Researcher: The target is a DUF559 domain-containing protein from the Terrabacteria group: MRRKQNTPTARTMRHDPTNSEEVLWERLRNRKVAGLKFRRQHTIDRFIVDFFCAEAHLVIEVDGLIHDEPNADAERQEILETLGLRVLRFTNEQILKSLKDVVDQITQSTTPPPE

The starting nanobody, numbered sequentially, is: QVQLAESGGGLVQPGGSLRLSCSASGGTDDILIMGWYRQAPGKQRELVASIAMGGAGRTNYADSVKGRFTISRDNVEKRVYLEMNNLKPEDTAVYYCNALAESGSYWGQGTQVTVSS

Predicted structure:
Amino acid sequence: MRRKQNTPTARTMRHDPTNSEEVLWERLRNRKVAGLKFRRQHTIDRFIVDFFCAEAHLVIEVDGLIHDEPNADAERQEILETLGLRVLRFTNEQILKSLKDVVDQITQSTTPPPE
Amino acid sequence: QVQLAESGGGLVQPGGSLRLSCSASGGTDDILIMGWYRQAPGKQRELVASIAMGGAGRTNYADSVKGRFTISRDNVEKRVYLEMNNLKPEDTAVYYCNALAESGSYWGQGTQVTVSS
Repeated sequence: MRRKQNTPTARTMRHDPTNSEEVLWERLRNRKVAGLKFRRQHTIDRFIVDFFCAEAHLVIEVDGLIHDEPNADAERQEILETLGLRVLRFTNEQILKSLKDVVDQITQSTTPPPE
Repeated sequence: QVQLAESGGGLVQPGGSLRLSCSASGGTDDILIMGWYRQAPGKQRELVASIAMGGAGRTNYADSVKGRFTISRDNVEKRVYLEMNNLKPEDTAVYYCNALAESGSYWGQGTQVTVSS
């Protein structure tokens, strides 16, 4: 609960229930992937996306917020793709158990094709 | 915070050309992507073209305009342009400039493009 309690710090973040998002963020932040800047919890149109890289036109969504909205994720993804953004989705399990593969897939999606 | 001003719309015959311009002012150092979207009567707004304002300026185009439209940027003046060639009646729409900034998404007022004989 961060209502009036604390601004999150590295120490307090370890008690935050959004562990997979934090795990992935630590690999994306500070231009660690291809020198590109990723942003978290960024607003695009009316949606807040988990991660966003403007230079690569890339959105990353972490699936695993089960039962928070019964809305169709396909509709959200279609709207983002209609805005010209590529959307990659990963489960909490993929992030927690296969983080290297997740980061490798993200890196590939940001890499321009060979000339 | 970001204010967008579009210009260059108008009436043109099929096969003709137009150049749209959009200038951004206020808080412009935070603009990440600029682009052009269009909305025809009774249709949803759709991407036409977008360009990243940082790095190499990667572009993205709707399939329907590839080879006919070109987006470009002037990072110094914080402007984007849309060169529209070989215009078709189905390109008729209100064209909106959009800026995706750190602080949110901003839209221009729109400029009408009409392609008719």

Modeller: Every structure and binding effect here is predicted, not measured.

Researcher: The binder's E102, in CDR3, forms a salt bridge with target R39. Does E102D cost us any binding?

Modeller: No, predicted binding holds. Aspartate keeps the bridge and also touches target H42, so a shorter acid seems sufficient. The starting design remains the current lead.

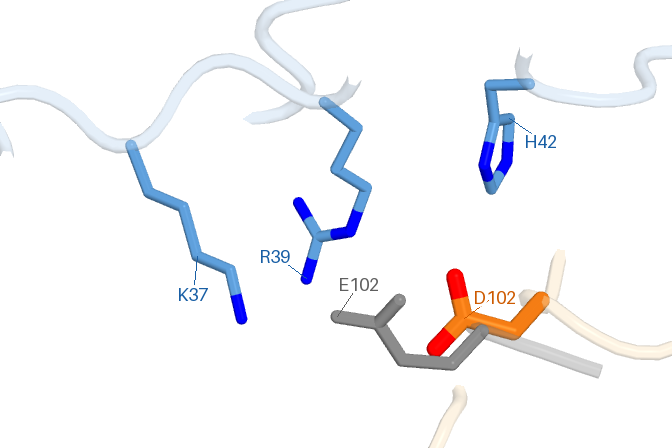
E102D beside target K37, R39 and H42, with the old side chain gray, the new orange and the target blue. Only one of the repeated predictions is pictured each time, with dashes for its possible hydrogen bonds; a bond that most other predictions lack is treated as absent in the text.

Researcher: In CDR2, G55 hydrogen-bonds through its backbone to target E55. Does G55S make a weaker binder?

Modeller: Just an equivalent one in the model, so it isn't adopted. Serine only grazes E55, but the backbones of binder G57 and R58 now bond to it, probably compensating.

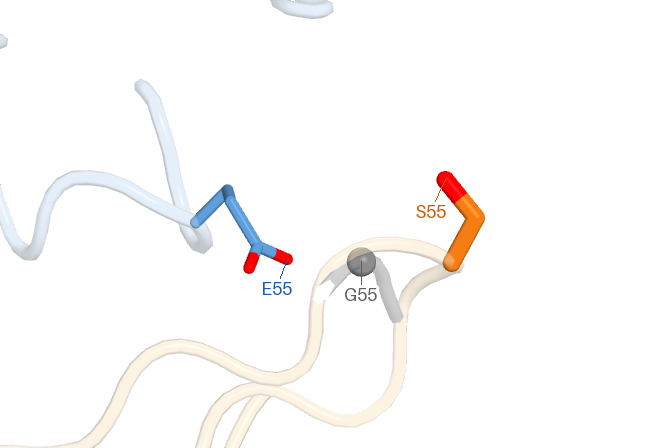
G55S beside target E55.

Researcher: I33, in CDR1, rests against target A54 and H57. Would you expect I33Y to loosen the hold?

Modeller: Yes, greatly, and no reliable bound arrangement is predicted. The ring may be too bulky here.

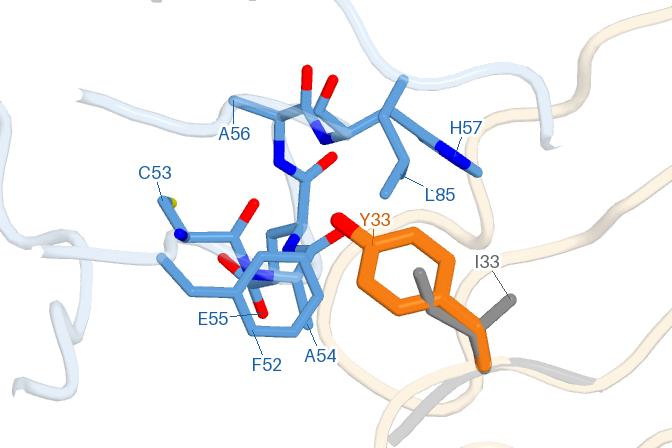
I33Y laid onto the earlier design's pose, near target F52, A54 and H57.

Researcher: R58, in CDR2, bonds to target T110's backbone and touches P112, while E102 pairs with R39. How do R58W and E102W together affect recognition?

Modeller: Predicted recognition suffers badly, with no dependable placement. Two large rings may not fit, but neither can be blamed individually.

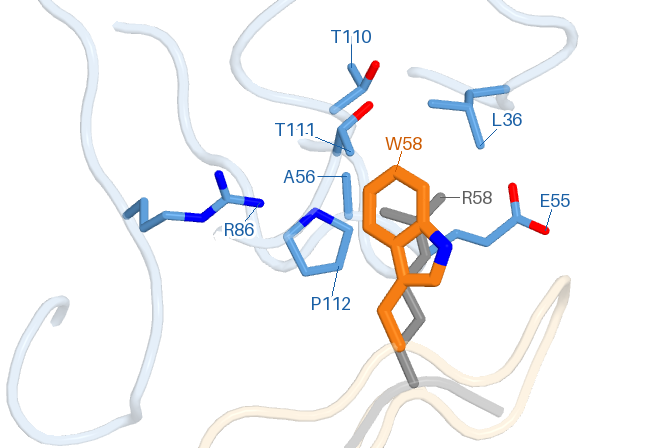
R58W near target A56, R86, T110 and P112.

Researcher: What is the net effect of E102Q, which removes the charge facing target R39?

Modeller: Essentially none is predicted, and the current lead stays. Glutamine loses R39 but touches H42, and binder L32 picks up target F52. The salt bridge appears dispensable.

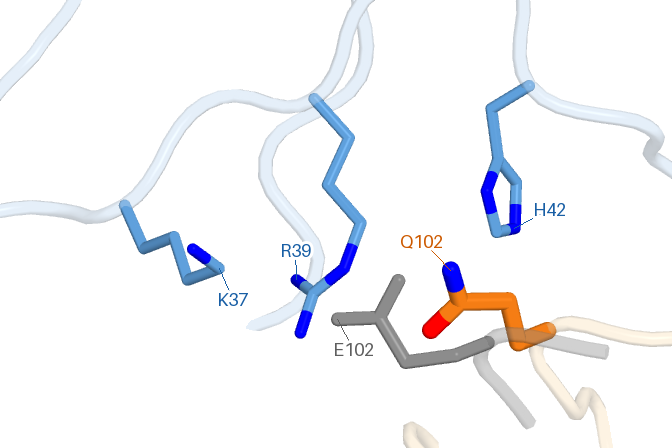
E102Q beside target R39 and H42.

Researcher: L32, in CDR1, lies against target R39 and A54, and G55 bonds to target E55. Does L32F with G55A cost binding?

Modeller: Yes, predicted binding drops, and the placement is uncertain. The ring might crowd the target, or alanine might constrain the loop.

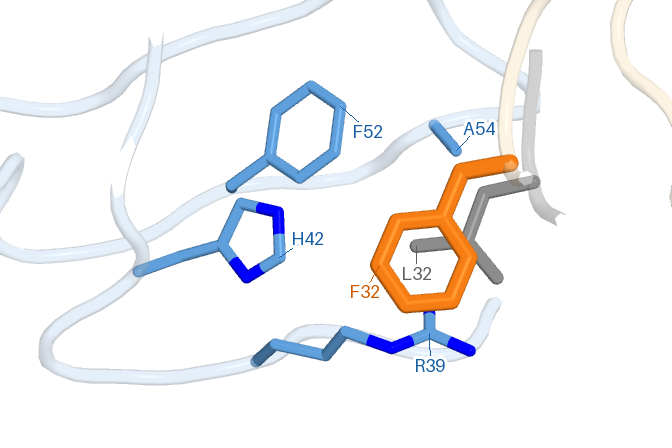
L32F near target R39, F52 and A54.

Researcher: M53, in CDR2, has no consistent contact with the target. Is the M53F candidate weaker?

Modeller: Stronger, in fact, by prediction, and it becomes the current lead. Phenylalanine makes no lasting contact either, so the contacts don't explain the gain.

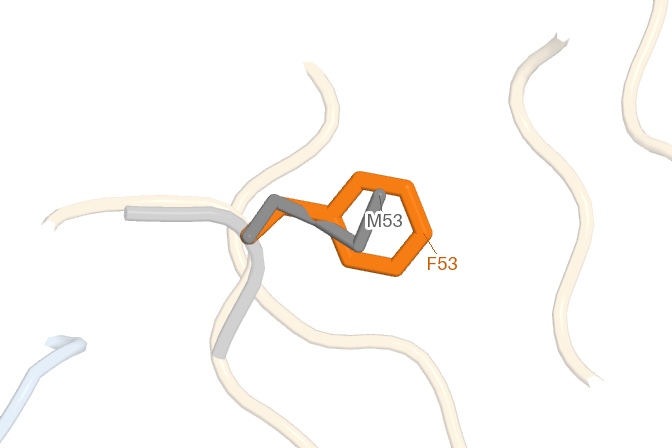
M53F, with no target residue close enough to draw.

Researcher: S50, in CDR2, hydrogen-bonds to target H57, and S105, in CDR3, only brushes target D45. Would S50D with S105I loosen the hold?

Modeller: No, the modelled hold tightens greatly, and both are carried forward. Aspartate keeps the H57 bond, and isoleucine settles against target D45 and L83, though binder G55 loses its bond. A charged partner for histidine and added hydrophobic contact could both contribute.

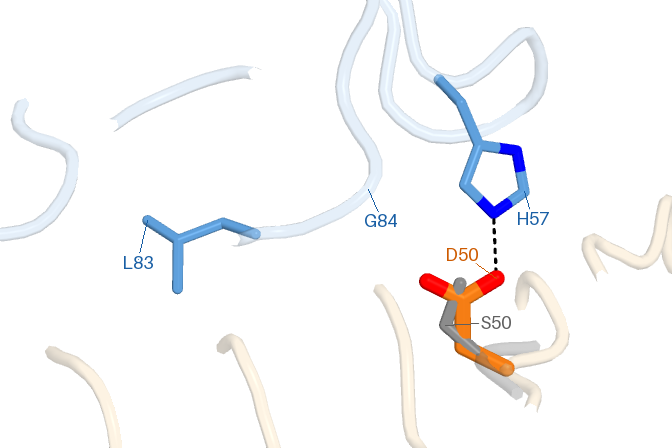
S50D near target H57, L83 and G84.

Researcher: F53 has no regular target contact, while I105 touches target D45 and L83. How do F53M and I105T affect recognition?

Modeller: It falls sharply in the prediction. Threonine bonds to D45's backbone but gives up L83, and methionine still finds no steady partner. Lost hydrophobic contact and undoing the earlier gain at 53 may both matter.

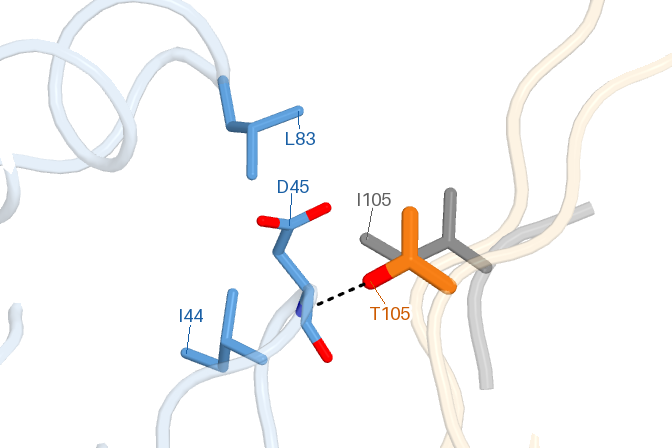
I105T near target I44, D45 and L83.

Researcher: L100, in CDR3, leans on target F52. What is the net effect of L100P?

Modeller: A large predicted loss. The binder docks differently, with proline against target T18 and V23. Proline probably distorts the loop as well as removing leucine's hydrophobic reach.

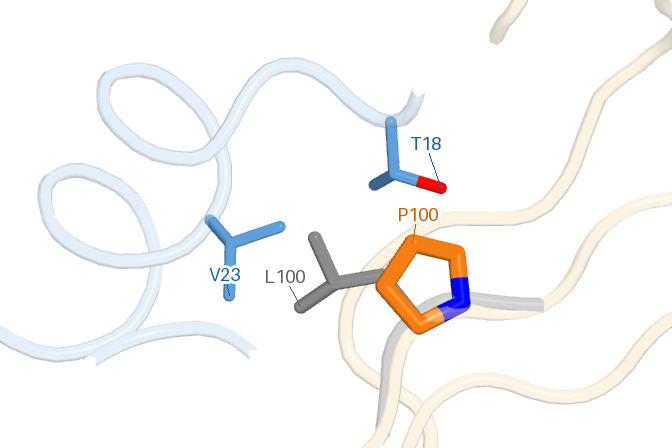
L100P near target T18 and V23, with the old binder laid onto the new pose.

Researcher: D50 bonds to target H57. Does reverting it, D50S, cost anything?

Modeller: Yes, computed binding declines, and serine scarcely reaches H57. This isolates a benefit from aspartate, perhaps because its carboxylate is the better partner for histidine.

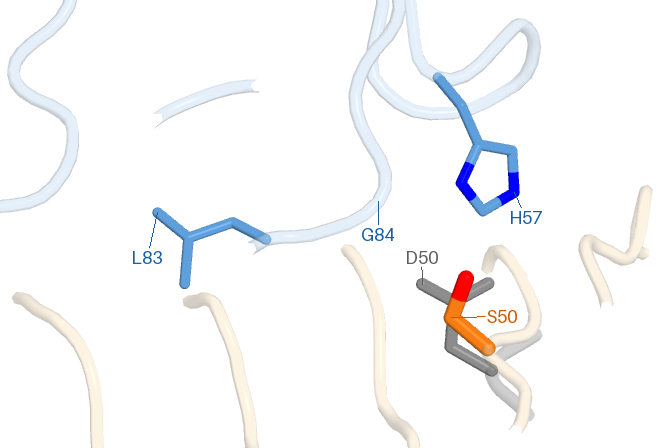
D50S near target H57, L83 and G84.

Researcher: L32 touches target R39 and A54, and I105 touches D45 and L83. Do L32M and I105Y make a weaker binder?

Modeller: Much weaker, the model predicts, with no trustworthy docking. Tyrosine may be too large, or methionine too flexible; this candidate cannot separate them.

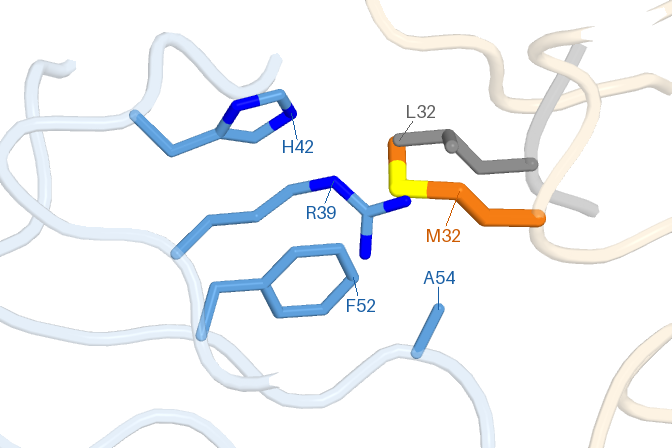
L32M near target R39, F52 and A54.

Researcher: D50 bonds to target H57, and the binder's G54, in CDR2, skims target E55. Would D50S with G54V loosen the hold?

Modeller: Yes, it is expected to loosen. Valine adds contact with target A54 and E55, and serine does bond to H57 here. Those contacts apparently cannot make up for losing aspartate.

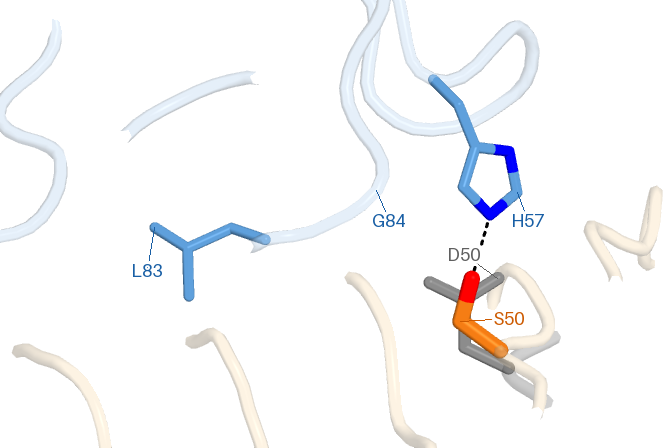
D50S, from the candidate also carrying G54V, near target H57, L83 and G84.

Researcher: I105 sits against target D45 and L83. How does I105V alone affect recognition?

Modeller: Predicted recognition suffers greatly. Valine, one carbon shorter, hardly reaches either residue. Hydrophobicity evidently needs sufficient length here, which also fits the threonine result.

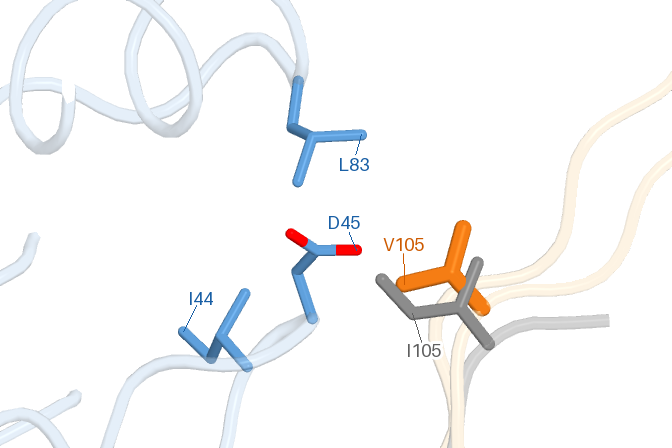
I105V near target I44, D45 and L83.

Researcher: R58 touches target A56 and P112 and bonds to T110's backbone, but lies near the similarly charged R86. I105 touches D45 and L83. What is the net effect of R58I with I105L?

Modeller: A predicted gain, making this the current lead. Isoleucine gives up the T110 bond and nestles against target H57 and P112. Leucine keeps both contacts, and binder G55 regains its bond to E55. Relieving charge repulsion may help, though neither replacement is isolated.

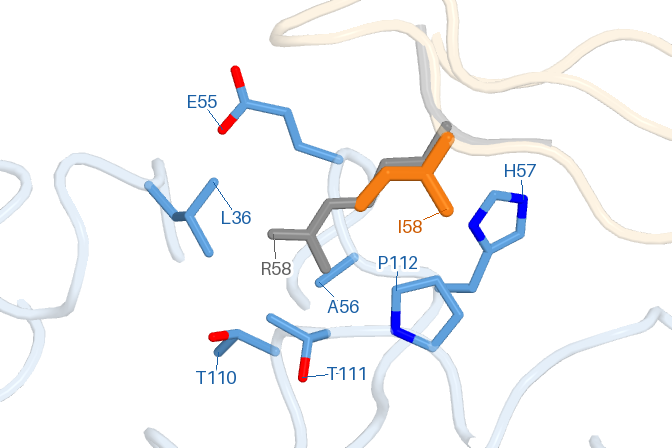
R58I near target A56, H57, T110 and P112.

Researcher: D50 bonds to target H57, and G55 to target E55. Does D50E with G55A cost binding?

Modeller: Yes, modelled binding falls. Glutamate still bonds to H57 and rests against it, but alanine loses the E55 bond. That loss or the longer acid's fit could be responsible.

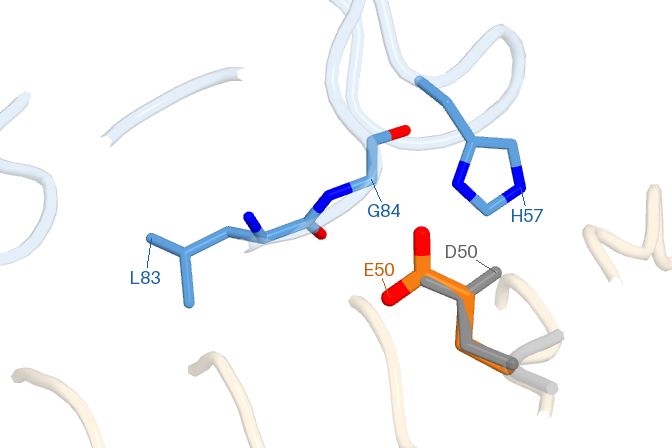
D50E near target H57, L83 and G84.

Researcher: L32 lies against target R39 and A54. Is L32N a weaker binder?

Modeller: Yes, it is predicted to be weaker. Asparagine hydrogen-bonds to R39 and touches target F52 and A54, but burying an amide beside those nonpolar residues probably costs more than the bond returns.

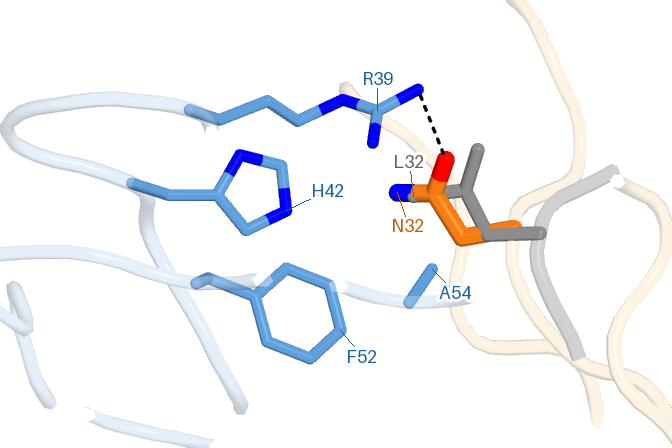
L32N near target R39, F52 and A54.

Researcher: Which design comes out best?

Modeller: The one carrying S50D, M53F, R58I and S105L. It is predicted to bind far better than the start, with a confidently modelled interface.

Its sequence is: QVQLAESGGGLVQPGGSLRLSCSASGGTDDILIMGWYRQAPGKQRELVADIAFGGAGITNYADSVKGRFTISRDNVEKRVYLEMNNLKPEDTAVYYCNALAESGLYWGQGTQVTVSS

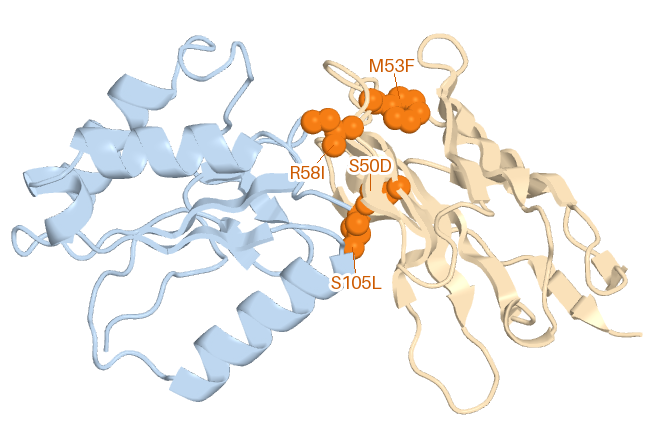
The final complex, with the target pale blue, the binder pale orange and the changed side chains as orange spheres.

Researcher: What does this target want from a binder?

Modeller: The predictions favor medium-sized aliphatic side chains: binder L32 against target R39 and A54, I33 against A54 and H57, L100 against F52, and leucine or isoleucine at 105 against D45 and L83. They favor aspartate at 50 for H57, phenylalanine at 53 for reasons unclear, and possibly isoleucine at 58 beside P112.

Framework residues Y37 and N60 bond to the backbones of target L83 and G84, though neither is varied. Binder G55 tolerates serine, and 102 accepts aspartate or glutamine.

The predictions argue against shortening 105, asparagine at 32, tyrosine at 33 and proline at 100. Aromatics at 32, 58, 102 and 105, and alanine at 55, are also suspect, but appear only in paired replacements.